The starting design is an antibody Fv, a heavy and a light variable domain, modelled against a DUF4274 domain-containing protein from Erysipelotrichaceae. All structures and binding effects described here are predicted by computation, not measured.

Target sequence: MTYEDMQKQIDQYNWDDVFEFVKNLLNEPLCDLALAIKIFYLGDGYGFLINGNSCQNAWNTLMQKLYQDILAGKYKNNHPYEIPLTKVQVYKMKKMNIPPVFYEGYEGD

Starting design: VH: EVKLVESGGGLVAPGGSLKLSCAASGFPVRFYGMSWVRQTPEKRLEWVAYISLLVETAYYPDTVKGRFTISRDNAKNTLYLQMSSLKSEDTAIYYCIRRSYKARYWGQGTTLTVSS VL: DVLMTQTPLSLPVSLGDQASISCRSSQTVVNSDGKTYIEWYLQKPGQSPKLLIYRISNRASGVPDRFSGSGSGTDFTLKISRVEAEDLGVYYCFQKVRGQQTFGGGTKLEIK

Computed backbone of the complex, before any changes:
Amino acid sequence: MTYEDMQKQIDQYNWDDVFEFVKNLLNEPLCDLALAIKIFYLGDGYGFLINGNSCQNAWNTLMQKLYQDILAGKYKNNHPYEIPLTKVQVYKMKKMNIPPVFYEGYEGD
Amino acid sequence: EVKLVESGGGLVAPGGSLKLSCAASGFPVRFYGMSWVRQTPEKRLEWVAYISLLVETAYYPDTVKGRFTISRDNAKNTLYLQMSSLKSEDTAIYYCIRRSYKARYWGQGTTLTVSS
Amino acid sequence: DVLMTQTPLSLPVSLGDQASISCRSSQTVVNSDGKTYIEWYLQKPGQSPKLLIYRISNRASGVPDRFSGSGSGTDFTLKISRVEAEDLGVYYCFQKVRGQQTFGGGTKLEIK
């Protein structure tokens, strides 16, 4: 599966579905930090970060693991990414001391 | 305030070794791509090392590959450049850079002179 | 490696003139994301270089709109529409492709 194929598949993913496809995609050898961040925000990572994770459901479990895996450096930094957030949302995340990887873009390696 | 301060430059004989440091403040160094770029006495700018954010993946031009190693210590918030097998052409001012998506932050530089 | 050839080496101007600096790469510099990472820097005496332009034509924060970047393929240009005294110094072009980075040789912008 090519990197472009993975991008197309996640763009078309129905987030009302079970998360097995997303979990498998996140474990693909070619899944890098840019794709992981894209998946995080497509799955409402902003809501996850701002509202906390007090609920225990499949979505919250996925997002918590993805959050921790990003911070642990599981994903390589091959591709650039931009953060799909407004200036107000970014300001709020900074005030909450959210790690910069979630609100700063990256130009790739 | 983002600030980068290089140190550890000096005079070294050919074949010698030296380790440069870059103390970072105002941001956690592990969340940003970091570079070393040098400026020769002829005022040419030459990239010599880059380290990715979060992970230890590093890149080098062929001119220094095998002789230079970029690393960071996240607990000390410090970037390093370990140099060995130094040559006269390695004489330069060495700058530490944070590469942000739309911005570049450069230190003031530290000078290495390789001379017999 | 990609070579970056910058011309002219020295560019004498009068204040208020338009200035144009050229940069040519030895090969096409398109990154894996389909974007071209051409940057322009200004270094004033006694200072570190400062970013002016990123990704060919985007001005960095705080850079006046009299600076513009353009180009495609292997040919890239920085223009200054009305040179001011604060614009004097050495200009460098830069490229990044496939994990490698290269600077041009520099152009000194100076008063006639």

With each chain numbered sequentially, the antibody sits mostly on target loops. Heavy CDR-H1 lies against the target's Leu71, Pro99, Pro100 and Glu104, while CDR-H2 reaches Leu33, Gly73, Asn77, Tyr106 and Asp109. CDR-H3 and the light chain meet the target around Pro80, Glu82 and its acidic tail, where heavy Arg99, heavy Arg104 and light Lys96 form salt bridges with Glu107.

What happens when heavy Arg30Ile and Phe31Leu are made together in CDR-H1? The mutant underperforms the starting design in silico by a wide margin. Arg30 hydrogen bonds to the backbone of target Leu71, whereas isoleucine has no side-chain donor and finds no lasting contact. Phe31 covers target Leu71, Pro99 and Pro100, but the smaller leucine reaches only Pro100. Either loss could be responsible.

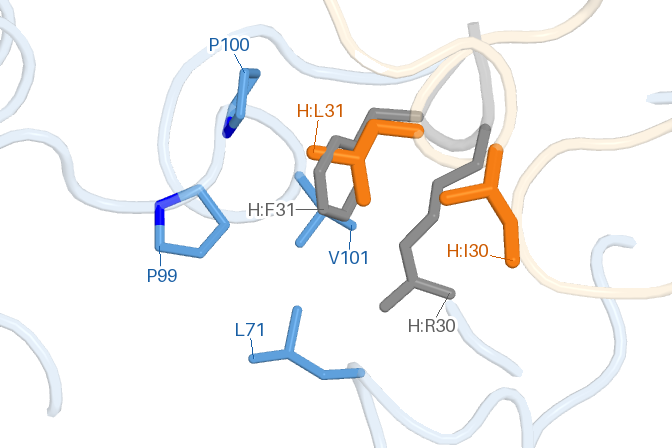
Heavy Phe31Leu and Arg30Ile near target Leu71, Pro99, Pro100 and Val101, with old side chains gray, new ones orange and target residues blue. Each close-up shows one of several predicted models, with close polar atoms joined by dashes; only those that persist from model to model count as bonds in the text.

How does heavy Gly33Ile in CDR-H1 fare alongside heavy Arg99Lys in CDR-H3? In silico the pair badly underperforms the start, and no reliable pose emerges. Gly33 only grazes target Tyr106, while Arg99 lies against Glu107 and pairs with its charge. Isoleucine may be too bulky, or lysine may lack the reach and geometry of arginine; the two effects cannot be separated.

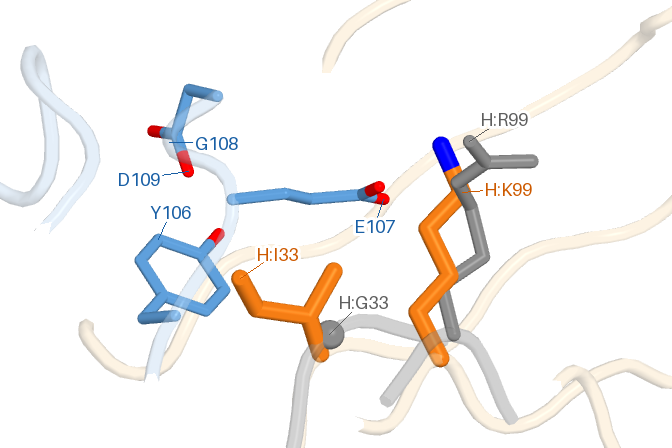
Heavy Arg99Lys and Gly33Ile, overlaid on the earlier design's pose, with target Tyr106, Glu107, Gly108 and Asp109.

What does heavy Tyr101Trp do in CDR-H3? It outperforms the start in silico and becomes the best design so far. Tyrosine hydrogen bonds to target Glu82 and rests against Glu82, Gly105, Tyr106 and Glu107. Tryptophan gives up the bond but keeps that packing and extends it to Pro80, suggesting that a broad ring matters more here than a hydroxyl. Elsewhere, heavy Tyr50 switches its hydrogen bond from target Tyr106 to Asp109.

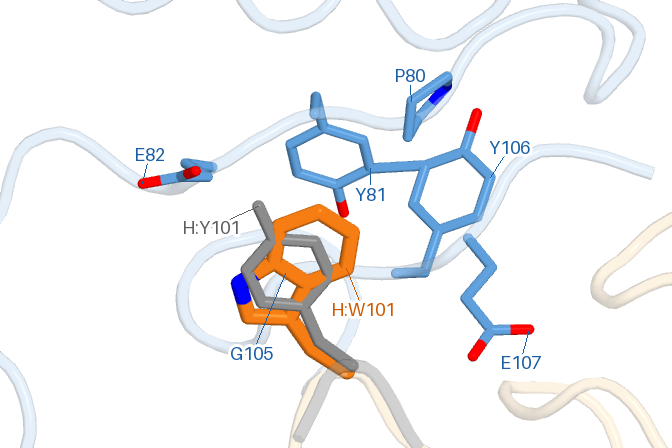
Heavy Tyr101Trp beside target Pro80, Tyr81, Glu82 and Gly105 through Glu107.

What follows from combining heavy Ser52Gly in CDR-H2 with heavy Trp101Glu? This mutant heavily underperforms the best design so far in silico, and its placement on the target is uncertain. Glycine cannot supply the side-chain hydrogen bond that Ser52 makes to target Asp109. Glutamate removes the large ring and brings negative charge to a site flanked by target Glu82 and Glu107. Both are plausible costs.

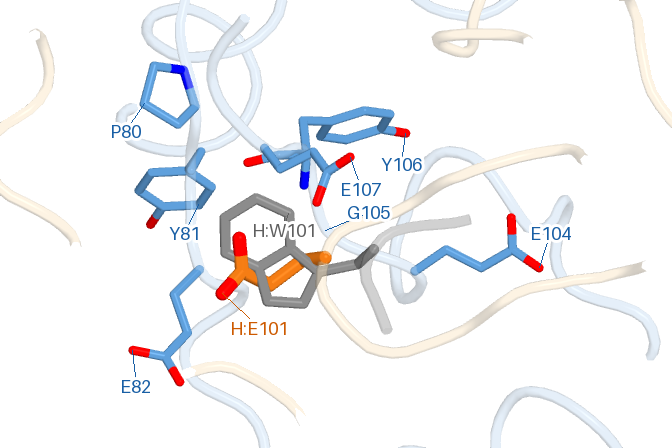
Heavy Trp101Glu with target Pro80 through Glu82 and Glu104 through Glu107.

How do heavy Tyr32Val in CDR-H1 and light Tyr37Phe in CDR-L1 perform together? They underperform sharply in silico. Heavy Tyr32 lies against target Pro100 and Glu104 and hydrogen bonds to the latter, while valine merely brushes Glu104. Light residue 37 stays against target Glu107 with either ring. The contacts point toward the heavy mutation, though this pair alone cannot establish that.

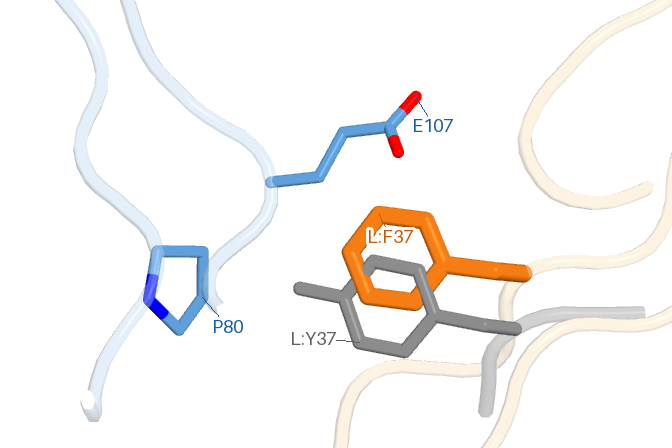
Light Tyr37Phe next to target Pro80 and Glu107.

And what of light Tyr37Phe by itself? The mutant outperforms the best design so far in silico and takes its place, carrying heavy Trp101 along. Phenylalanine keeps the contact with target Glu107 and adds Pro80, perhaps because the ring settles more snugly without its hydroxyl. This also implicates heavy Tyr32Val in the previous result.

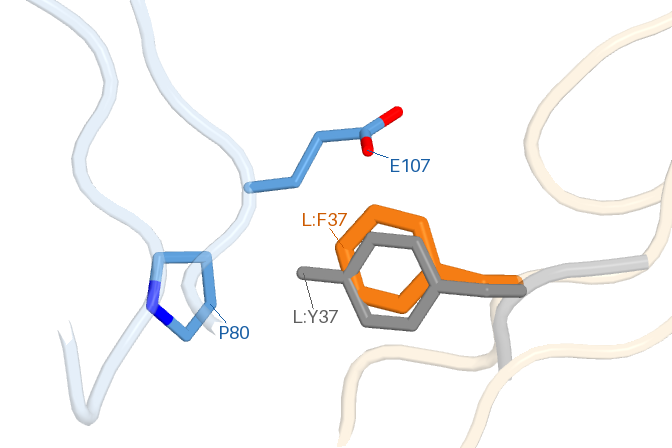
Light Tyr37Phe with target Pro80 and Glu107.

What is the effect of heavy Tyr32Asp? It underperforms by a long way in silico. The packing against target Pro100 and Glu104 disappears, and the hydrogen bond to Glu104 gives way to two negative charges close together. Repulsion probably contributes, but neutral valine also appears costly, so the common explanation is likely the loss of tyrosine's ring and hydroxyl.

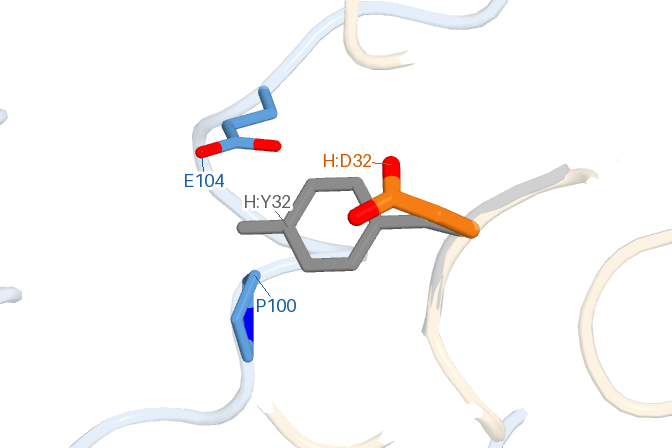
Heavy Tyr32Asp near target Pro100 and Glu104.

How does light Gly99Tyr in CDR-L3 compare? It performs about level with the best design so far in silico and is not kept. Glycine and tyrosine make the same backbone-to-backbone hydrogen bond with target Asp109, and the added ring finds no contact of its own. Nearby, heavy Arg99 gains packing against target Glu107 as light Lys96 loses its salt bridge there.

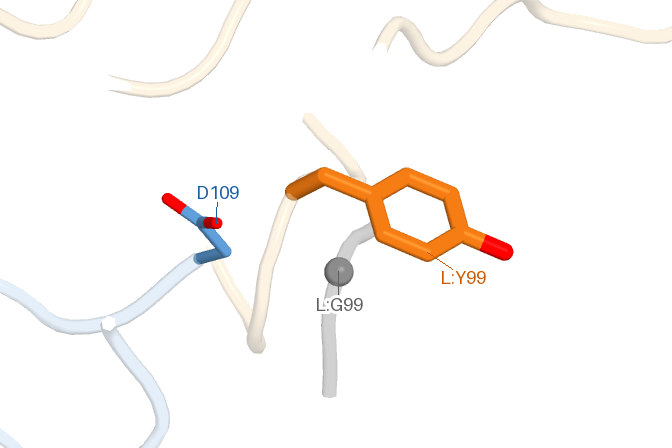
Light Gly99Tyr beside target Asp109.

What happens with heavy Leu54Asn in CDR-H2? The mutant severely underperforms in silico and has no dependable pose. Leucine nestles against target Leu33 and Val101, both nonpolar helix residues. Asparagine is similar in size but polar, and its amide would probably shed water there without finding replacement hydrogen bonds.

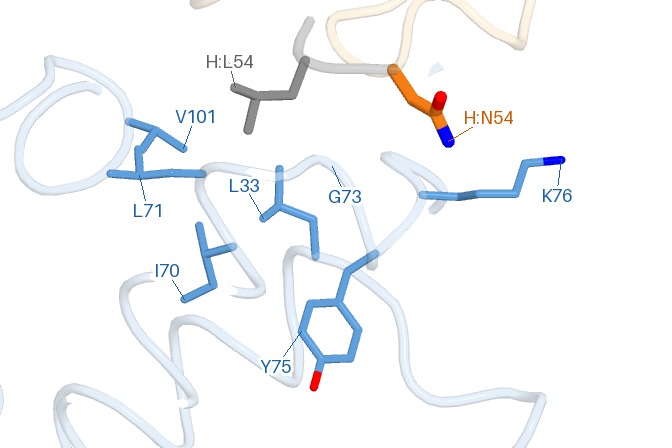
Heavy Leu54Asn, overlaid on the earlier design's pose, with target Leu33, Ile70, Leu71 and Val101 among the surrounding residues.

What comes of heavy Ser100Asn in CDR-H3 together with light Lys96Arg in CDR-L3? The combination underperforms in silico. Ser100 hardly meets target Glu107, whereas asparagine hydrogen bonds to Glu104. Arginine keeps lysine's salt bridge to Glu107 and its bond to the Gly108 backbone, adding packing on Glu107 and bonds to the backbones of Glu107 and Asp109. Heavy Tyr59 does lose its hydrogen bond to target Asp109, but the contacts do not readily explain the decline.

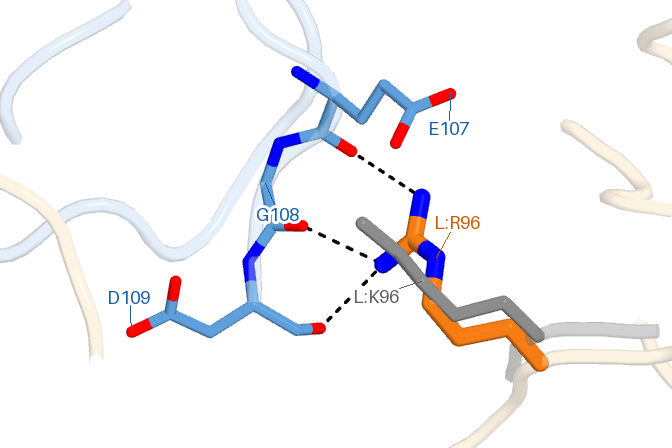
Light Lys96Arg with target Glu107, Gly108 and Asp109.

How does heavy Ser52Val fare? In silico it greatly underperforms the best design so far. Serine hydrogen bonds to target Asp109, while valine can only press a nonpolar surface against that charged residue. The hydroxyl seems important, which also fits the earlier result with glycine in this position.

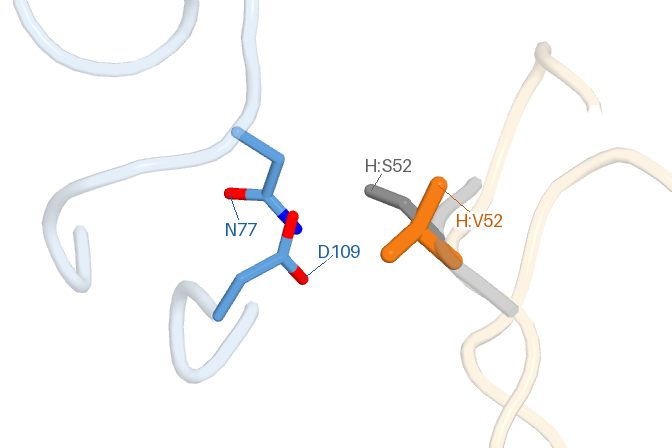
Heavy Ser52Val near target Asn77 and Asp109.

What do light Glu39Leu in CDR-L1 and light Gly99Leu do as a pair? The mutant roughly matches the best design so far in silico, and neither mutation is retained. Leu39 removes a negative charge near target Glu107 but makes no stable contact, and Leu99 trades the backbone bond to Asp109 for packing. Heavy Arg99 gains contacts along the target's tail, while heavy Tyr59 loses its bond to Asp109 and light Lys96 its salt bridge to Glu107. Gains and losses may cancel.

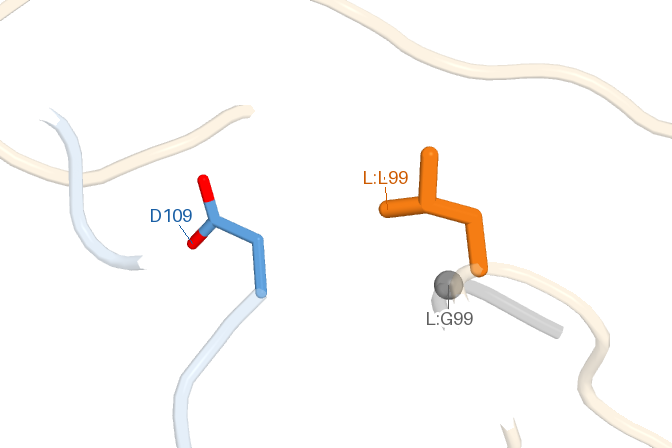
Light Gly99Leu beside target Asp109.

What results from heavy Phe31Tyr with light Ser32Lys in CDR-L1? The pair outperforms in silico, and both mutations join the best design so far. Tyrosine stays on target Pro99 and Pro100, though without phenylalanine's contacts to Leu71 and Val101. Lysine replaces serine's hydrogen bond to target His79 with packing. Light Asp33 also comes to rest on His79, and heavy Leu53 on target Tyr106. The gain may come from these adjustments or from positive charge near an acidic target, but neither mutation can be credited alone.

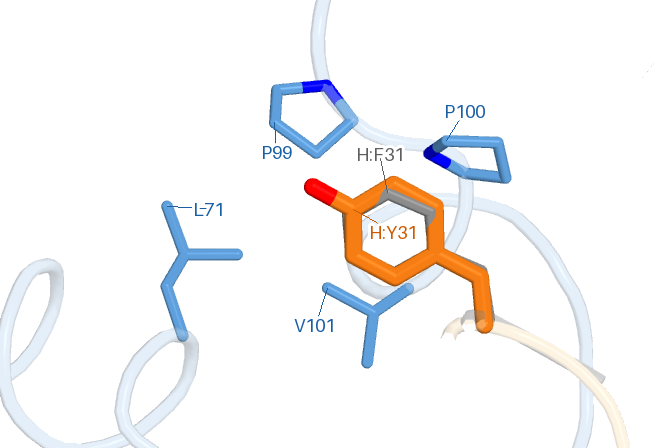
Heavy Phe31Tyr with target Leu71, Pro99, Pro100 and Val101.

How do heavy Pro28Thr in CDR-H1 and heavy Thr57Asp in CDR-H2 compare? Together they outperform the best design so far in silico, and both are carried forward. Neither residue at position 28 holds a lasting contact. Thr57 only skims target Asp109, but aspartate forms a salt bridge with Lys76, despite lying near Asp109's like charge. Heavy Tyr31 and Leu54 also gain packing against target Val101. The salt bridge is a plausible cause, although an indirect effect of Thr28 remains possible.

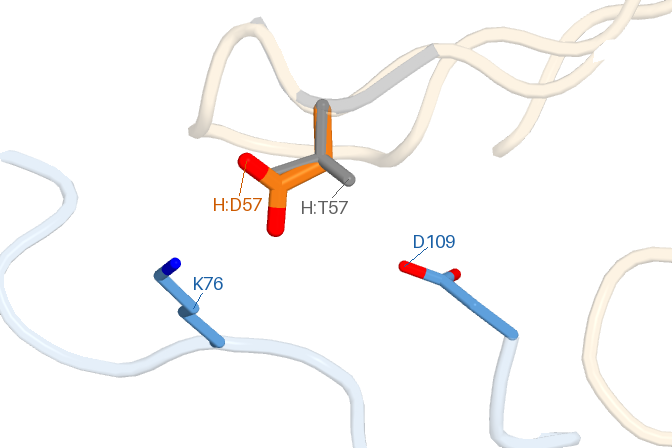
Heavy Thr57Asp with target Lys76 and Asp109.

What happens when heavy Tyr31Leu accompanies light Gly99Ser? This mutant underperforms in silico. Tyrosine spans target Pro99, Pro100 and Val101, whereas leucine again reaches only Pro100, and heavy Leu54 slips off Val101. Serine, like glycine, hydrogen bonds to the backbone of target Asp109. Since light position 99 has tolerated other side chains, the missing aromatic ring is the likelier cause.

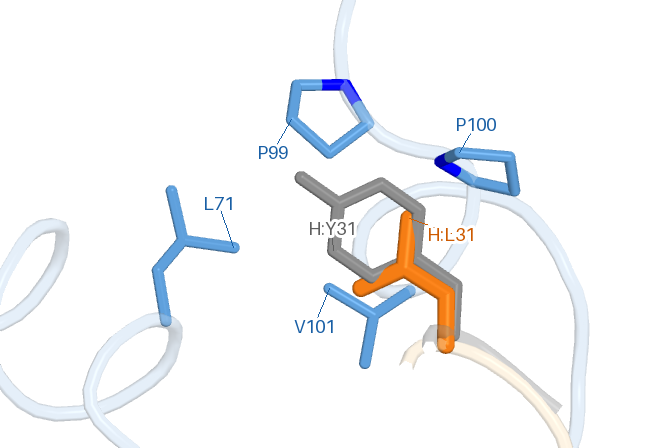
Heavy Tyr31Leu near target Leu71, Pro99, Pro100 and Val101.

What is the outcome of heavy Asp57Asn plus heavy Ser100Tyr? The mutant underperforms by a large margin in silico. Neutral asparagine loses the salt bridge to target Lys76 and has only glancing contact with Lys76 and Asp109. Tyr100 packs and hydrogen bonds with target Glu104, which serine scarcely reaches, but light Gly99 loses its backbone bond to Asp109. The missing charge, the added bulk or both could be responsible.

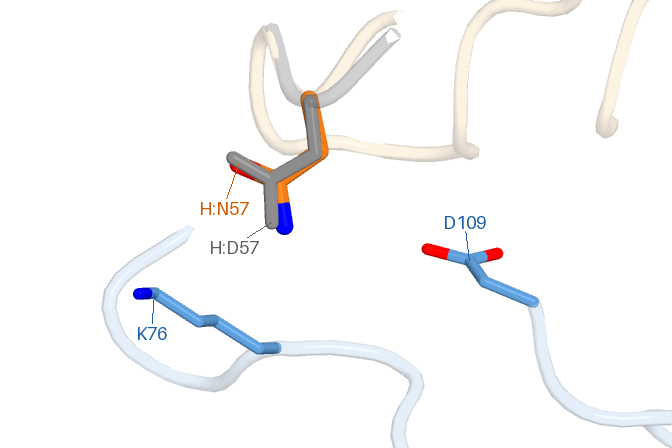
Heavy Asp57Asn with target Lys76 and Asp109.

How does light Asn31Trp in CDR-L1 perform? In silico it is on a par with the best design so far, which stays unchanged. Both side chains rest on target Pro80, so the larger ring gains no new partner, and light Asp33 loses its packing against target His79.

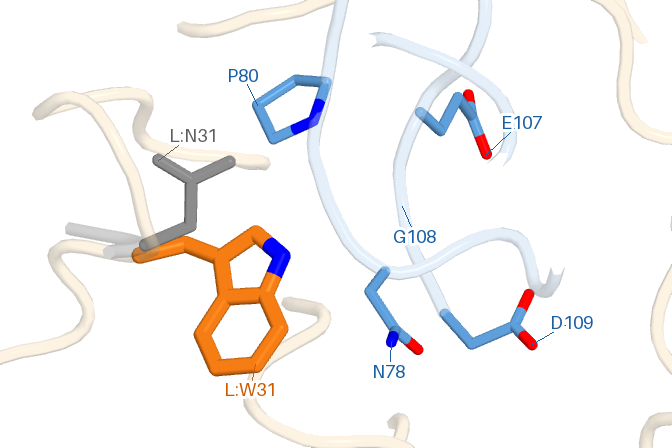
Light Asn31Trp with target Asn78, Pro80 and Glu107 through Asp109.

What does heavy Trp101Glu do on its own? It underperforms in silico. Tryptophan covers target Tyr81, Glu82, Gly105, Tyr106 and Glu107, while glutamate keeps only Gly105 and Tyr106 and puts its charge near Glu82. Lost surface and repulsion probably both count. The decline is milder than when Ser52Gly accompanied it, hinting that the serine mattered there, although the background design differs.

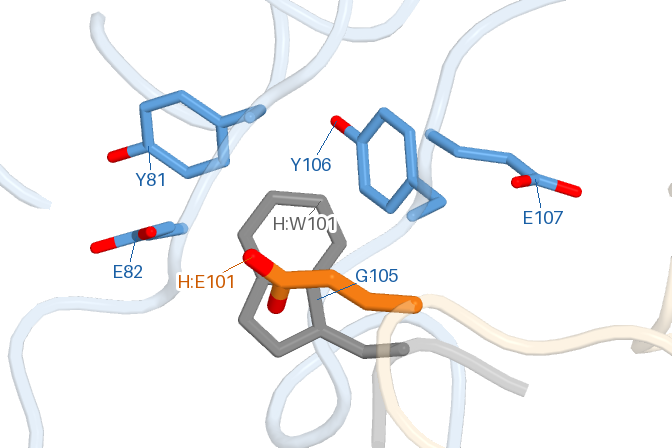
Heavy Trp101Glu beside target Tyr81, Glu82 and Gly105 through Glu107.

The best design overall carries heavy Pro28Thr, Phe31Tyr, Thr57Asp and Tyr101Trp with light Ser32Lys and Tyr37Phe. It far outperforms the starting design in silico, and its interface is predicted with confidence.

Final design: VH: EVKLVESGGGLVAPGGSLKLSCAASGFTVRYYGMSWVRQTPEKRLEWVAYISLLVEDAYYPDTVKGRFTISRDNAKNTLYLQMSSLKSEDTAIYYCIRRSWKARYWGQGTTLTVSS VL: DVLMTQTPLSLPVSLGDQASISCRSSQTVVNKDGKTFIEWYLQKPGQSPKLLIYRISNRASGVPDRFSGSGSGTDFTLKISRVEAEDLGVYYCFQKVRGQQTFGGGTKLEIK

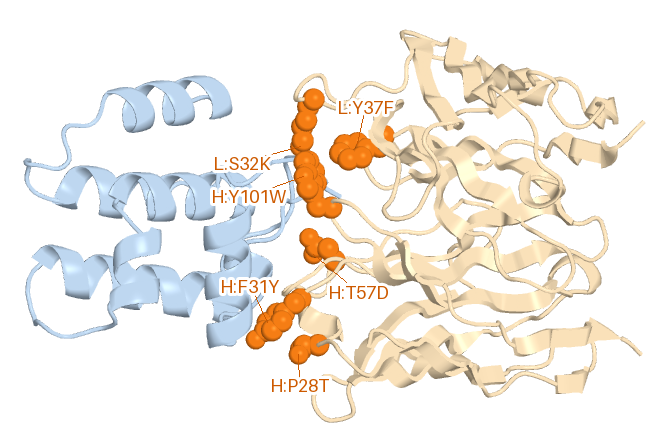
The whole final complex, with the target pale blue, the antibody pale orange and side chains that differ from the start as orange spheres.

Against this target, the predictions favor aromatic rings on the loop surfaces: tryptophan at heavy 101 between target Glu82 and Tyr106, phenylalanine at light 37 against Pro80 and Glu107, and tyrosine at heavy 32 on Pro100 and Glu104. An aromatic residue at heavy 31 also appears preferable over target Pro99 and Pro100, and heavy 54 suits a nonpolar leucine against Leu33 and Val101.

The favored polar contacts are a small hydrogen-bond donor, serine, at heavy 52 for target Asp109 and probably aspartate at heavy 57 for Lys76. Positive charges at heavy 99, heavy 104 and light 96 face target Glu107, and heavy Arg30 bonds to the Leu71 backbone, though none of these is tested alone. Light 31 and 99 tolerate larger side chains without predicted gain. The predictions argue against acidic residues at heavy 32 or 101, smaller replacements for the aromatic rings, a polar residue at heavy 54 and loss of the heavy 52 hydroxyl. Heavy 100 is probably best left small, since both mutants that enlarge it underperform in silico despite new hydrogen bonds, although each carries a second mutation.